# An antibody Fv against a Kre9/Knh1-like fungal protein

The target is a yeast cell wall synthesis Kre9/Knh1-like N-terminal domain-containing protein from Botryosphaeriaceae, possibly a single domain of it.

Target sequence: MLVTKNFLLATLSAGLAAVARADDGPTANAVRVPGLHDIVPVGSPYEIKWDLTPFQGGTVSLTLLKGPSTNAVPYLSIVNGTENDGSYMWTPPTSIPDSNGDTGYGIMLVIDQNGAYQYTTQFGISNSQ

Starting antibody Fv: VH: QVQLQESGPGLVAPSQSLSITCTVSGFSLAKSWINWVRQPPGKGLEWLGMIYSPDLIAYNSALKSRLSISKDNSKSQVFLKMNSLHTDDTARYYCARFSLGGLDYWGQGTTLTVSS VL: DIVLTQSPASLSASVGETVTITCRASGNINGDLAWYQQKQGKSPQLLVYYASNLADGVPSRFSGSGSGTQYSLKINSLQPEDFGSYYCQHSYIIPWTFGGGTKLEIK

Predicted starting complex, target first:
């Protein structure tokens, strides 16, 4: 729930712009894929997808986060400085631990030019080893 | 102009705790990765951890049990705390900004000596 | 943890020479490698990011290359201000690590 949570649902009073405060939470483009409870297999190409608004152009950096939603921490760099075109093909390294279910991982997107960030909901990574 | 500056206690006894402050200016702290790196005298560099937000912190696993990184965006400050100091923790401590694949701006560093 | 092994640990060279410093990673770091220069008593300064991109203000006599586990920093036509220590560093997987350093001295 990313796009509407900073105002009272999808409706806005006329004439007021939403004020994004830099340290109040994620304000960058929403990362749609992987979605909640998706399972991403290691070793195969997987398309990561994000919205092209509110920040257009430039580059993004993607980081794999590991841990539960209350303590997901940076784990592995997916890509740095890729074009902000809404898509990146990622082959997860086979060294990534199996999540043993459909949670335990997230992806953080950073808009390189301004530092705004966003992240996925929780998803799993499958590694049959 | 981007600047980072560390300040710390200088001399601390073993088993005590360290607190070092990194004060930044010339960029938005709230939208930046800030890293802590240390360098023992005459030795190489060791990454300690980094912070973006209170919920996005990474630590060097070898030191994680003793480290805490936090920030206060309203004061433009990042904090490094380390417990249970050993003489091996004697080093020059840096804060540095990570951007686009590199630590592009560094503070001048502050020296910590752990000695009885 | 990824170990970065720099070679050589030290070298001596004359002004005008070309030198190459290598950084070998114990596992793939996917080009997420930076190079830093550190002069005696000073903070490190970024030279190269993403393996091959020069940081702003870095002279073109510096160049980085490599992929996978093998990376190099080349300094053409050494100048007096190039002597000091050089470190590689990866930002691929937590924890981030530095190489052991290379001390470049005037011959």
């Amino acid at each position: 729930m990313l796009v509407t949570k900073n105002f009272l649902l999808a409706t806005l009073s006329a004439g007021l712009a939403a004020v994004a405060r830099a340290d109040d939470g994620p304000t960058a483009n929403a990362v749609r894929v992987p979605g909640l409870h998706d399972i991403v297999p290691v070793g195969s190409p997987y398309e990561i997808k994000w919205d092209l608004t509110p920040f257009q152009g430039g580059t993004v950096s993607l980081t794999l986060l590991k841990g539960p939603s209350t303590n997901a921490v940076p784990y592995l760099s997916i890509v740095n400085g890729t074009e902000n075109d809404g898509s990146y093909m990622w082959t997860p390294p086979t060294s990534i631990p199996d999540s043993n279910g459909d949670t335990g991982y997230g992806i953080m997107l950073v808009i390189d030019q301004n530092g705004a960030y966003q992240y996925t909901t929780q998803f799993g990574i499958s590694n049959s080893q | 102009q981007v600047q980072l500056q560390e300040s710390g206690p200088g001399l601390v006894a073993p088993s005590q705790s360290l607190s070092i402050t990194c004060t930044v200016s010339g960029f938005s702290l709230a939208k930046s990765w800030i890293n802590w790196v240390r360098q023992p005298p005459g030795k190489g560099l060791e990454w300690l951890g980094m912070i973006y937000s209170p919920d996005l912190i990474a630590y060097n696993s070898a030191l994680k049990s003793r480290l805490s990184i936090s920030k206060d965006n309203s004061k433009s400050q990042v904090f490094l705390k380390m417990n249970s100091l050993h003489t091996d923790d004697t080093a020059r401590y840096y804060c540095a900004r990570f951007s686009l694949g590199g630590l592009d701006y560094w503070g001048q560093g502050t020296t910590l000596t752990v000695s009885s | 943890d990824i170990v970065l092994t720099q070679s050589p640990a030290s070298l001596s060279a004359s002004v005008g020479e070309t030198v190459t410093i290598t950084c070998r990673a114990s596992g793939n770091i996917n080009g997420d490698l930076a190079w830093y220069q550190q002069k005696q008593g000073k903070s490190p300064q970024l030279l190269v990011y993403y393996a091959s991109n020069l940081a702003d203000g870095v002279p073109s006599r510096f160049s980085g290359s490599g992929s996978g586990t093998q990376y190099s920093l080349k300094i053409n036509s050494l100048q007096p201000e190039d002597f000091g220590s050089y470190y590689c560093q990866h930002s691929y997987i937590i924890p981030w690590t530095f190489g052991g350093g290379t001390k470049l001295e005037i011959k």

All structures and outcomes here are computed rather than measured, so real binding may differ. Numbering is sequential along each chain, and each variant is compared with the parent, the best design so far.

In the starting design, light-chain residues 92 to 94 of CDR-L3 run along the target strand from Tyr75 to Ser77, forming backbone hydrogen bonds. Light-chain Asp32 and Tyr50 reach target Asn80. Heavy-chain Trp33, Met50, Tyr52, Leu56 and Ala58 cover a largely hydrophobic patch made of target Leu65, Pro74, Met108 and Tyr117.

## CDR-H3 and target Asp112

The first variant swaps heavy-chain Leu100 to Val. The leucine rests against Asp112 in a target loop. With this swap, the binder is predicted to bind less tightly, and the parent stays. The variant has no reliable placement, so contacts cannot explain the result. Valine branches next to the backbone, which may suit this loop poorly.

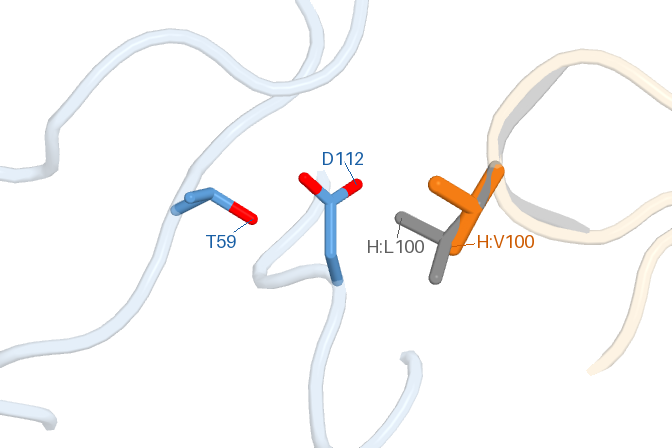
Heavy-chain Leu100 to Val, overlaid on the parent's pose near target Thr59 and Asp112, with the old side chain gray, the new one orange and target residues blue. In every panel, a dashed line is a polar contact in that particular model; the discussion ignores those that don't recur across predictions.

Next door, the swap is heavy-chain Ser99 to Phe. The serine makes no consistent contact with the target. The computed verdict is a large gain, and this variant becomes the parent. Phe99 lies against target Asp112, while heavy-chain Leu56 picks up target Tyr119. The ring probably fills space that serine leaves empty, and its slightly positive edge may suit the carboxylate.

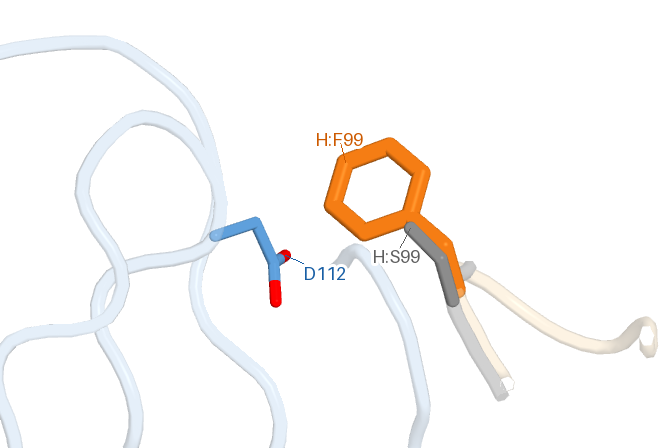
Heavy-chain Ser99 to Phe, with target Asp112.

## CDR-H2 and the hydrophobic patch

The next swap is heavy-chain Tyr52 to Phe. The tyrosine sits against target Met108 and Tyr117 and hydrogen-bonds to the backbone of target Gly115. Predicted affinity falls far below the parent's, and the swap is set aside. Phenylalanine keeps both packing partners but lacks the hydroxyl for the hydrogen bond, and heavy-chain Trp33 loses target Met108. In this parent's pose, the hydroxyl probably helps hold the heavy chain in place.

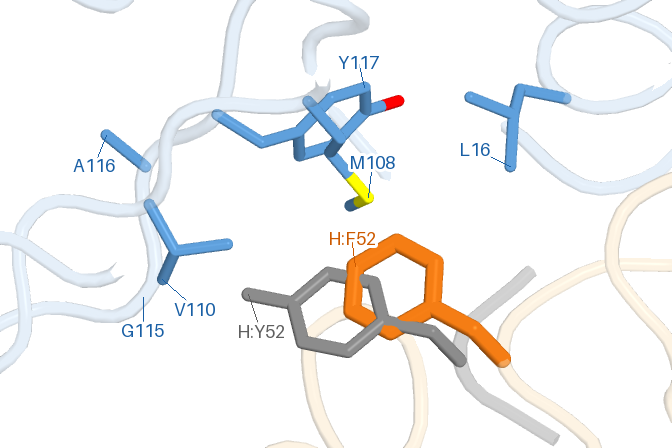
Heavy-chain Tyr52 to Phe, with target Met108, Gly115 and Tyr117 among the residues drawn.

## The light chain along the target strand

In CDR-L1, a variant swaps light-chain Asp32 to Asn. The aspartate hydrogen-bonds to target Ser77. With asparagine, the binder is expected to bind more tightly, so this is the new parent. Asn32 only grazes target Ser77 and Asn80, and the contacts do not account for the gain. One possibility is that a neutral amide costs less than a carboxylate to shield from water beside these uncharged residues.

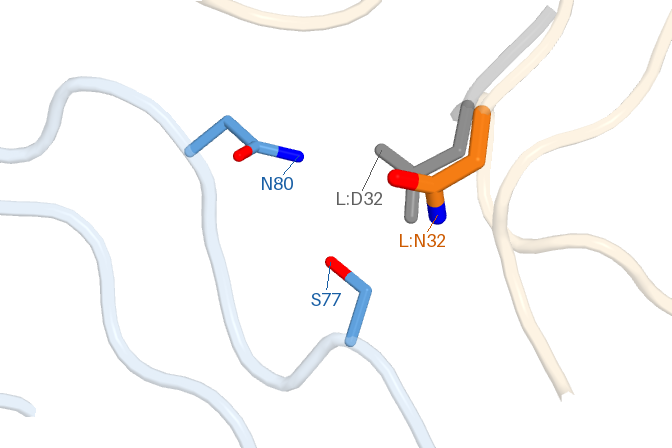
Light-chain Asp32 to Asn, with target Ser77 and Asn80.

In CDR-L3, the swap is light-chain Tyr92 to Trp. The tyrosine leans on target Leu76, and its backbone pairs with that of target Ser77. The modelled verdict is a large loss, so tyrosine stays. The variant finds no dependable position on the target. The larger double ring may not fit beside the strand without disturbing the backbone pairing.

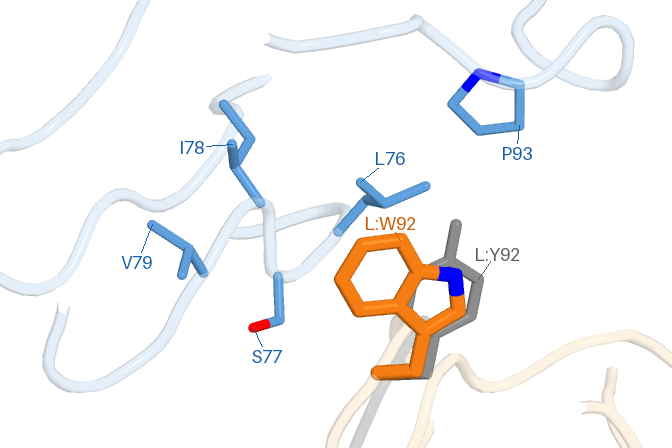
Light-chain Tyr92 to Trp, overlaid on the parent's pose, with target Leu76 to Val79 and Pro93.

Light-chain Tyr92 to Ala replaces the same ring over target Leu76 with a methyl group. Predicted affinity stands far below the parent's, and the swap is dropped. Again the placement is uncertain. Alanine can make the same backbone hydrogen bond in principle, which suggests that the pairing needs support from the side chain.

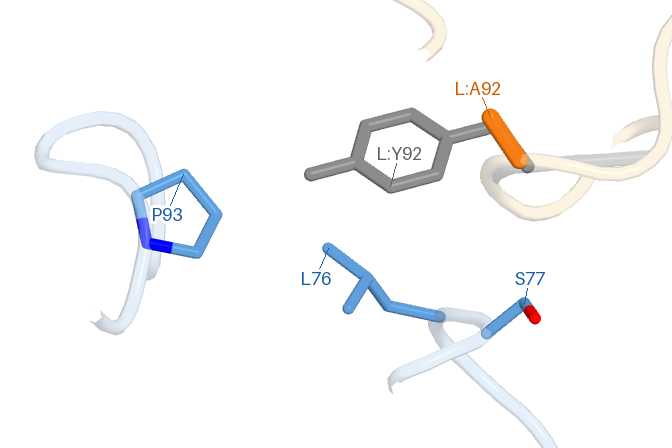
Light-chain Tyr92 to Ala, overlaid on the parent's pose, with target Leu76, Ser77 and Pro93.

Light-chain Tyr92 to Asn puts a small polar group at this contact with target Leu76. The binder is predicted to bind much less tightly, and the parent is kept. No trustworthy binding arrangement emerges. With larger, smaller and more polar replacements all losing, the site seems to prefer tyrosine's particular size and shape.

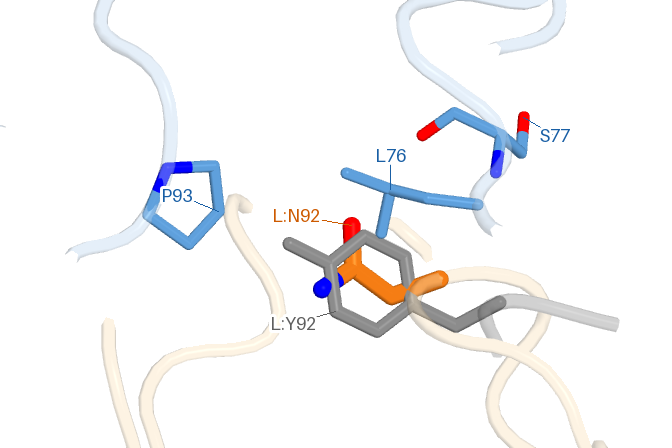
Light-chain Tyr92 to Asn, with target Leu76, Ser77 and Pro93.

Further along, the swap is light-chain Ile94 to Pro. The isoleucine touches target Tyr75 and shares a backbone hydrogen bond with it. The computed result is a large loss, so isoleucine remains. The variant cannot be placed with confidence. Proline has no backbone NH to donate and restricts the loop's shape, either of which could disrupt the pairing.

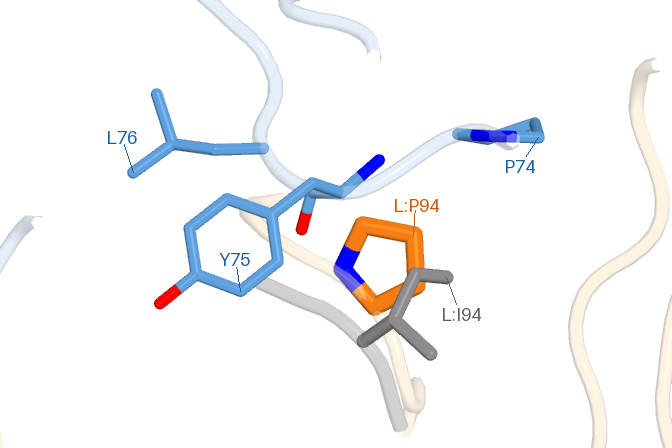
Light-chain Ile94 to Pro, overlaid on the parent's pose, with target Pro74, Tyr75 and Leu76.

## CDR-H2 and the light-chain contacts

One variant combines heavy-chain Tyr52 to Phe with light-chain Tyr50 to Trp. In the parent, the heavy-chain tyrosine contacts target Met108, Tyr117 and Gly115, while the light-chain one only brushes target Val79 and Asn80. Predicted affinity rises above the parent's, and both swaps are carried forward.

The binder shifts on the target. Light-chain Trp50 lies against target Asn80 and Gly81, and heavy-chain Phe52 keeps its packing partners without the hydrogen bond. Heavy-chain Ala30 and Lys31 gain target Asp24, and Lys31 trades target Gly115 for Tyr117. Heavy-chain Trp33 and Leu56 lose target Met108. The shifted pose may make the hydroxyl dispensable. Neither swap can take the credit alone, since Trp50 is never tried separately and the earlier Phe52 variant has a different parent.

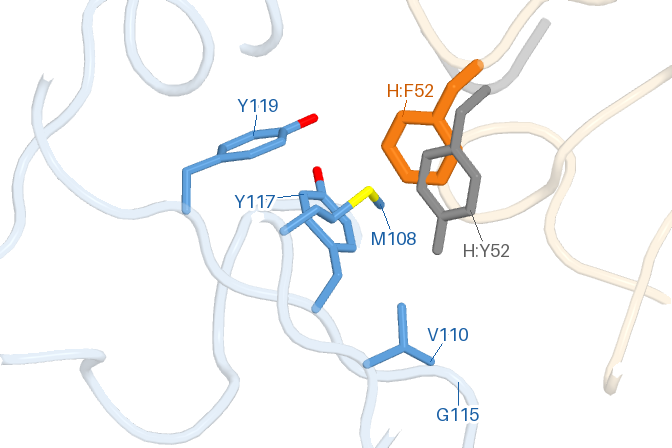
Heavy-chain Tyr52 to Phe, with target Met108, Val110, Gly115, Tyr117 and Tyr119.

The next swap is heavy-chain Leu56 to Pro. The leucine now nestles among target Leu65, Ala72, Val73 and Pro74. With proline, the binder is expected to bind far less tightly, and the swap is discarded. Pro56 makes no lasting contact, and the pose moves. Heavy-chain Asp55 loses target Thr70 and its backbone bond to target Ala72, and heavy-chain Ala30 loses target Asp24, although heavy-chain Trp33 regains target Met108. Proline probably both removes a hydrophobic anchor and bends the loop away.

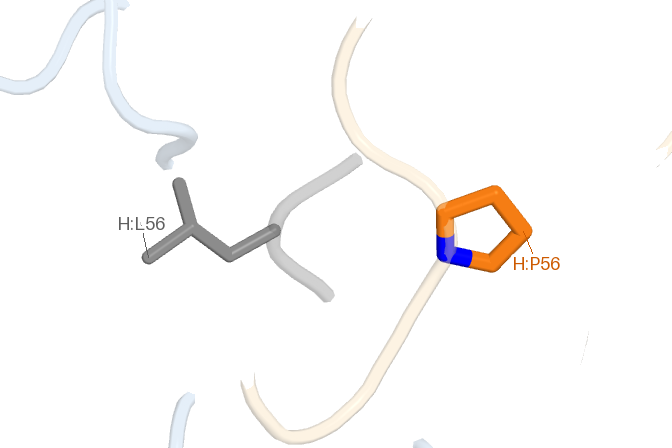
Heavy-chain Leu56 to Pro, with the old binder overlaid on the new pose and no target residue near enough to draw.

Beside it, a variant swaps heavy-chain Asp55 to Arg. The aspartate touches target Thr70 and pairs its backbone with target Ala72. The modelled verdict is a loss, and the parent stands. Arginine keeps both contacts, though the pose shifts. The reversed charge or added bulk may be responsible, but the contacts do not show which.

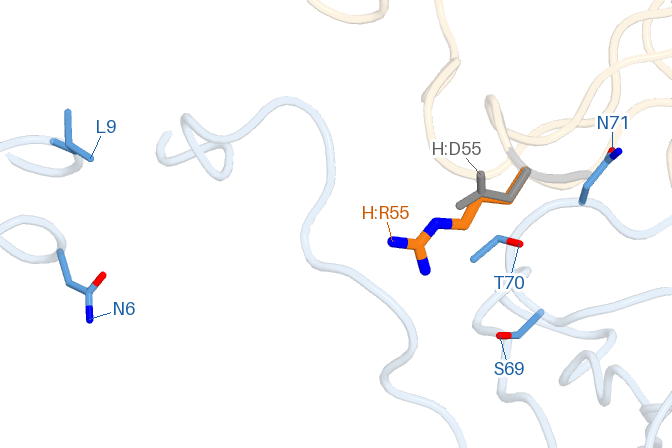
Heavy-chain Asp55 to Arg, with target Asn6, Leu9, Ser69, Thr70 and Asn71.

Another variant pairs heavy-chain Phe52 to Tyr with light-chain Ile93 to Leu. The phenylalanine meets target Met108 and Tyr117, and the isoleucine meets target Tyr75 and Leu76. Predicted affinity stands far below the parent's, so neither swap is kept.

Both new residues retain those partners, and Tyr52 restores the hydrogen bond to target Gly115. The pose shifts: heavy-chain Lys31 returns from target Tyr117 to Gly115, and heavy-chain Leu56 regains target Met108. Heavy-chain Ala30 loses target Asp24, and heavy-chain Asp55 loses target Thr70. The hydroxyl may pull the binder toward its earlier arrangement, but its effect cannot be separated from that of the leucine.

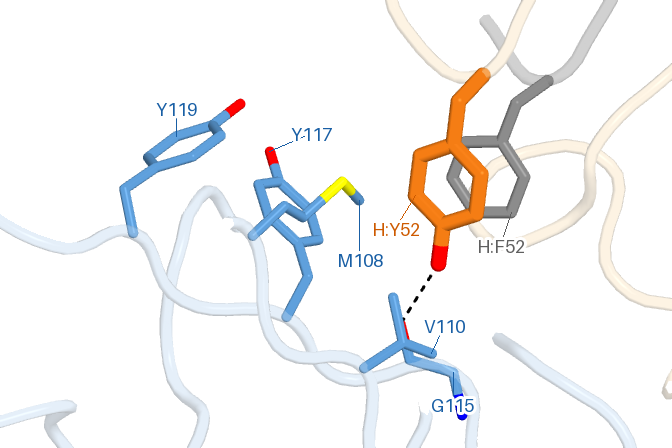
Heavy-chain Phe52 to Tyr, with target Met108, Val110, Gly115, Tyr117 and Tyr119.

## The target loops at Asp112 and Thr70

Back in CDR-H3, the swap is heavy-chain Leu100 to Ala. The leucine still rests against target Asp112. With alanine, the binder is predicted to bind about as tightly, and the parent is retained. Ala100 makes no regular contact, but light-chain Trp50 now reaches target Asp112 and may compensate. Leucine's bulk seems optional here, so the earlier valine result may reflect its branching or its different parent.

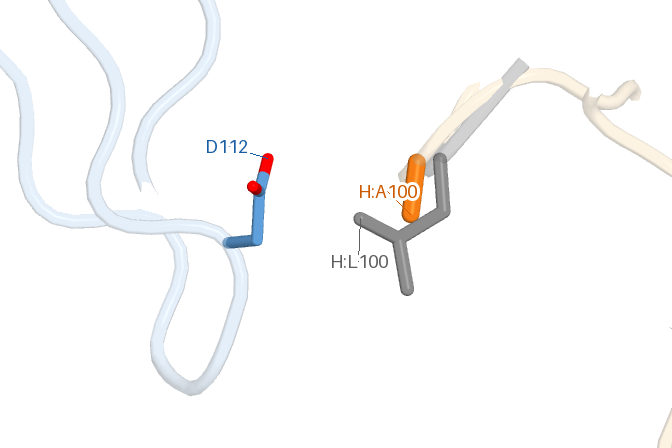
Heavy-chain Leu100 to Ala, with target Asp112.

Heavy-chain Asp55 to Glu lengthens the acidic residue that meets target Thr70 and Ala72. The computed verdict is neutral, and the parent stays. Glutamate preserves both the side-chain contact and the backbone bond. Set beside arginine, this suggests that a little extra length is tolerated, while a long, positive side chain is less welcome.

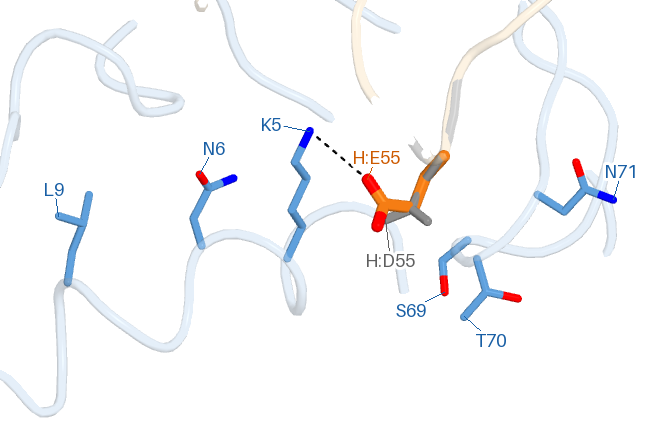
Heavy-chain Asp55 to Glu, with target Lys5, Asn6, Leu9, Ser69, Thr70 and Asn71.

## What the target asks of a binder

The best design carries heavy-chain Tyr52 to Phe and Ser99 to Phe, with light-chain Asp32 to Asn and Tyr50 to Trp. Its interface is modelled with confidence, and it is predicted to bind far more tightly than the starting design.

Final sequence: VH: QVQLQESGPGLVAPSQSLSITCTVSGFSLAKSWINWVRQPPGKGLEWLGMIFSPDLIAYNSALKSRLSISKDNSKSQVFLKMNSLHTDDTARYYCARFFLGGLDYWGQGTTLTVSS VL: DIVLTQSPASLSASVGETVTITCRASGNINGNLAWYQQKQGKSPQLLVYWASNLADGVPSRFSGSGSGTQYSLKINSLQPEDFGSYYCQHSYIIPWTFGGGTKLEIK

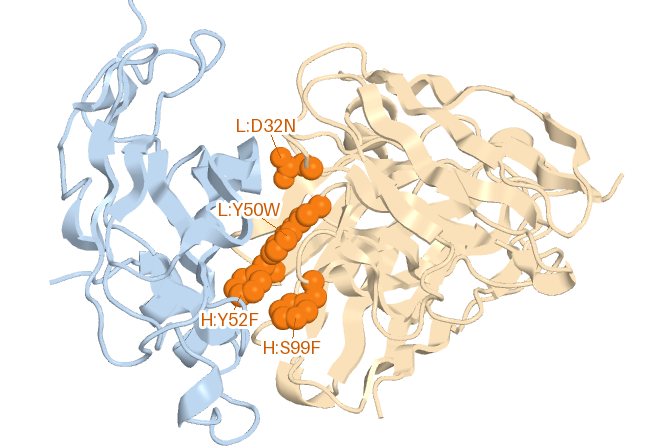
The whole final complex, with the target pale blue, the binder pale orange and the side chains that differ from the start as orange spheres.

The predictions favor backbone pairing at two places: light-chain Tyr92 and Ile94 with target Ser77 and Tyr75, and heavy-chain Asp55 and Ile57 with target Ala72. Nonpolar side chains appear to support these bonds, notably tyrosine at light-chain 92 over target Leu76 and leucine at heavy-chain 56 among target Leu65, Val73 and Pro74.

They also favor phenylalanine at heavy-chain 99, neutral asparagine at light-chain 32 and either acidic residue at heavy-chain 55. Phenylalanine at heavy-chain 52, against target Met108 and Tyr117, is favored only in the design that also has tryptophan at light-chain 50. Heavy-chain 100 accepts leucine or, in the final background, alanine.

The predictions argue against proline at light-chain 94 or heavy-chain 56, and against tryptophan, alanine or asparagine at light-chain 92. Arginine at heavy-chain 55 is also disfavored, as is valine at heavy-chain 100 in the starting background.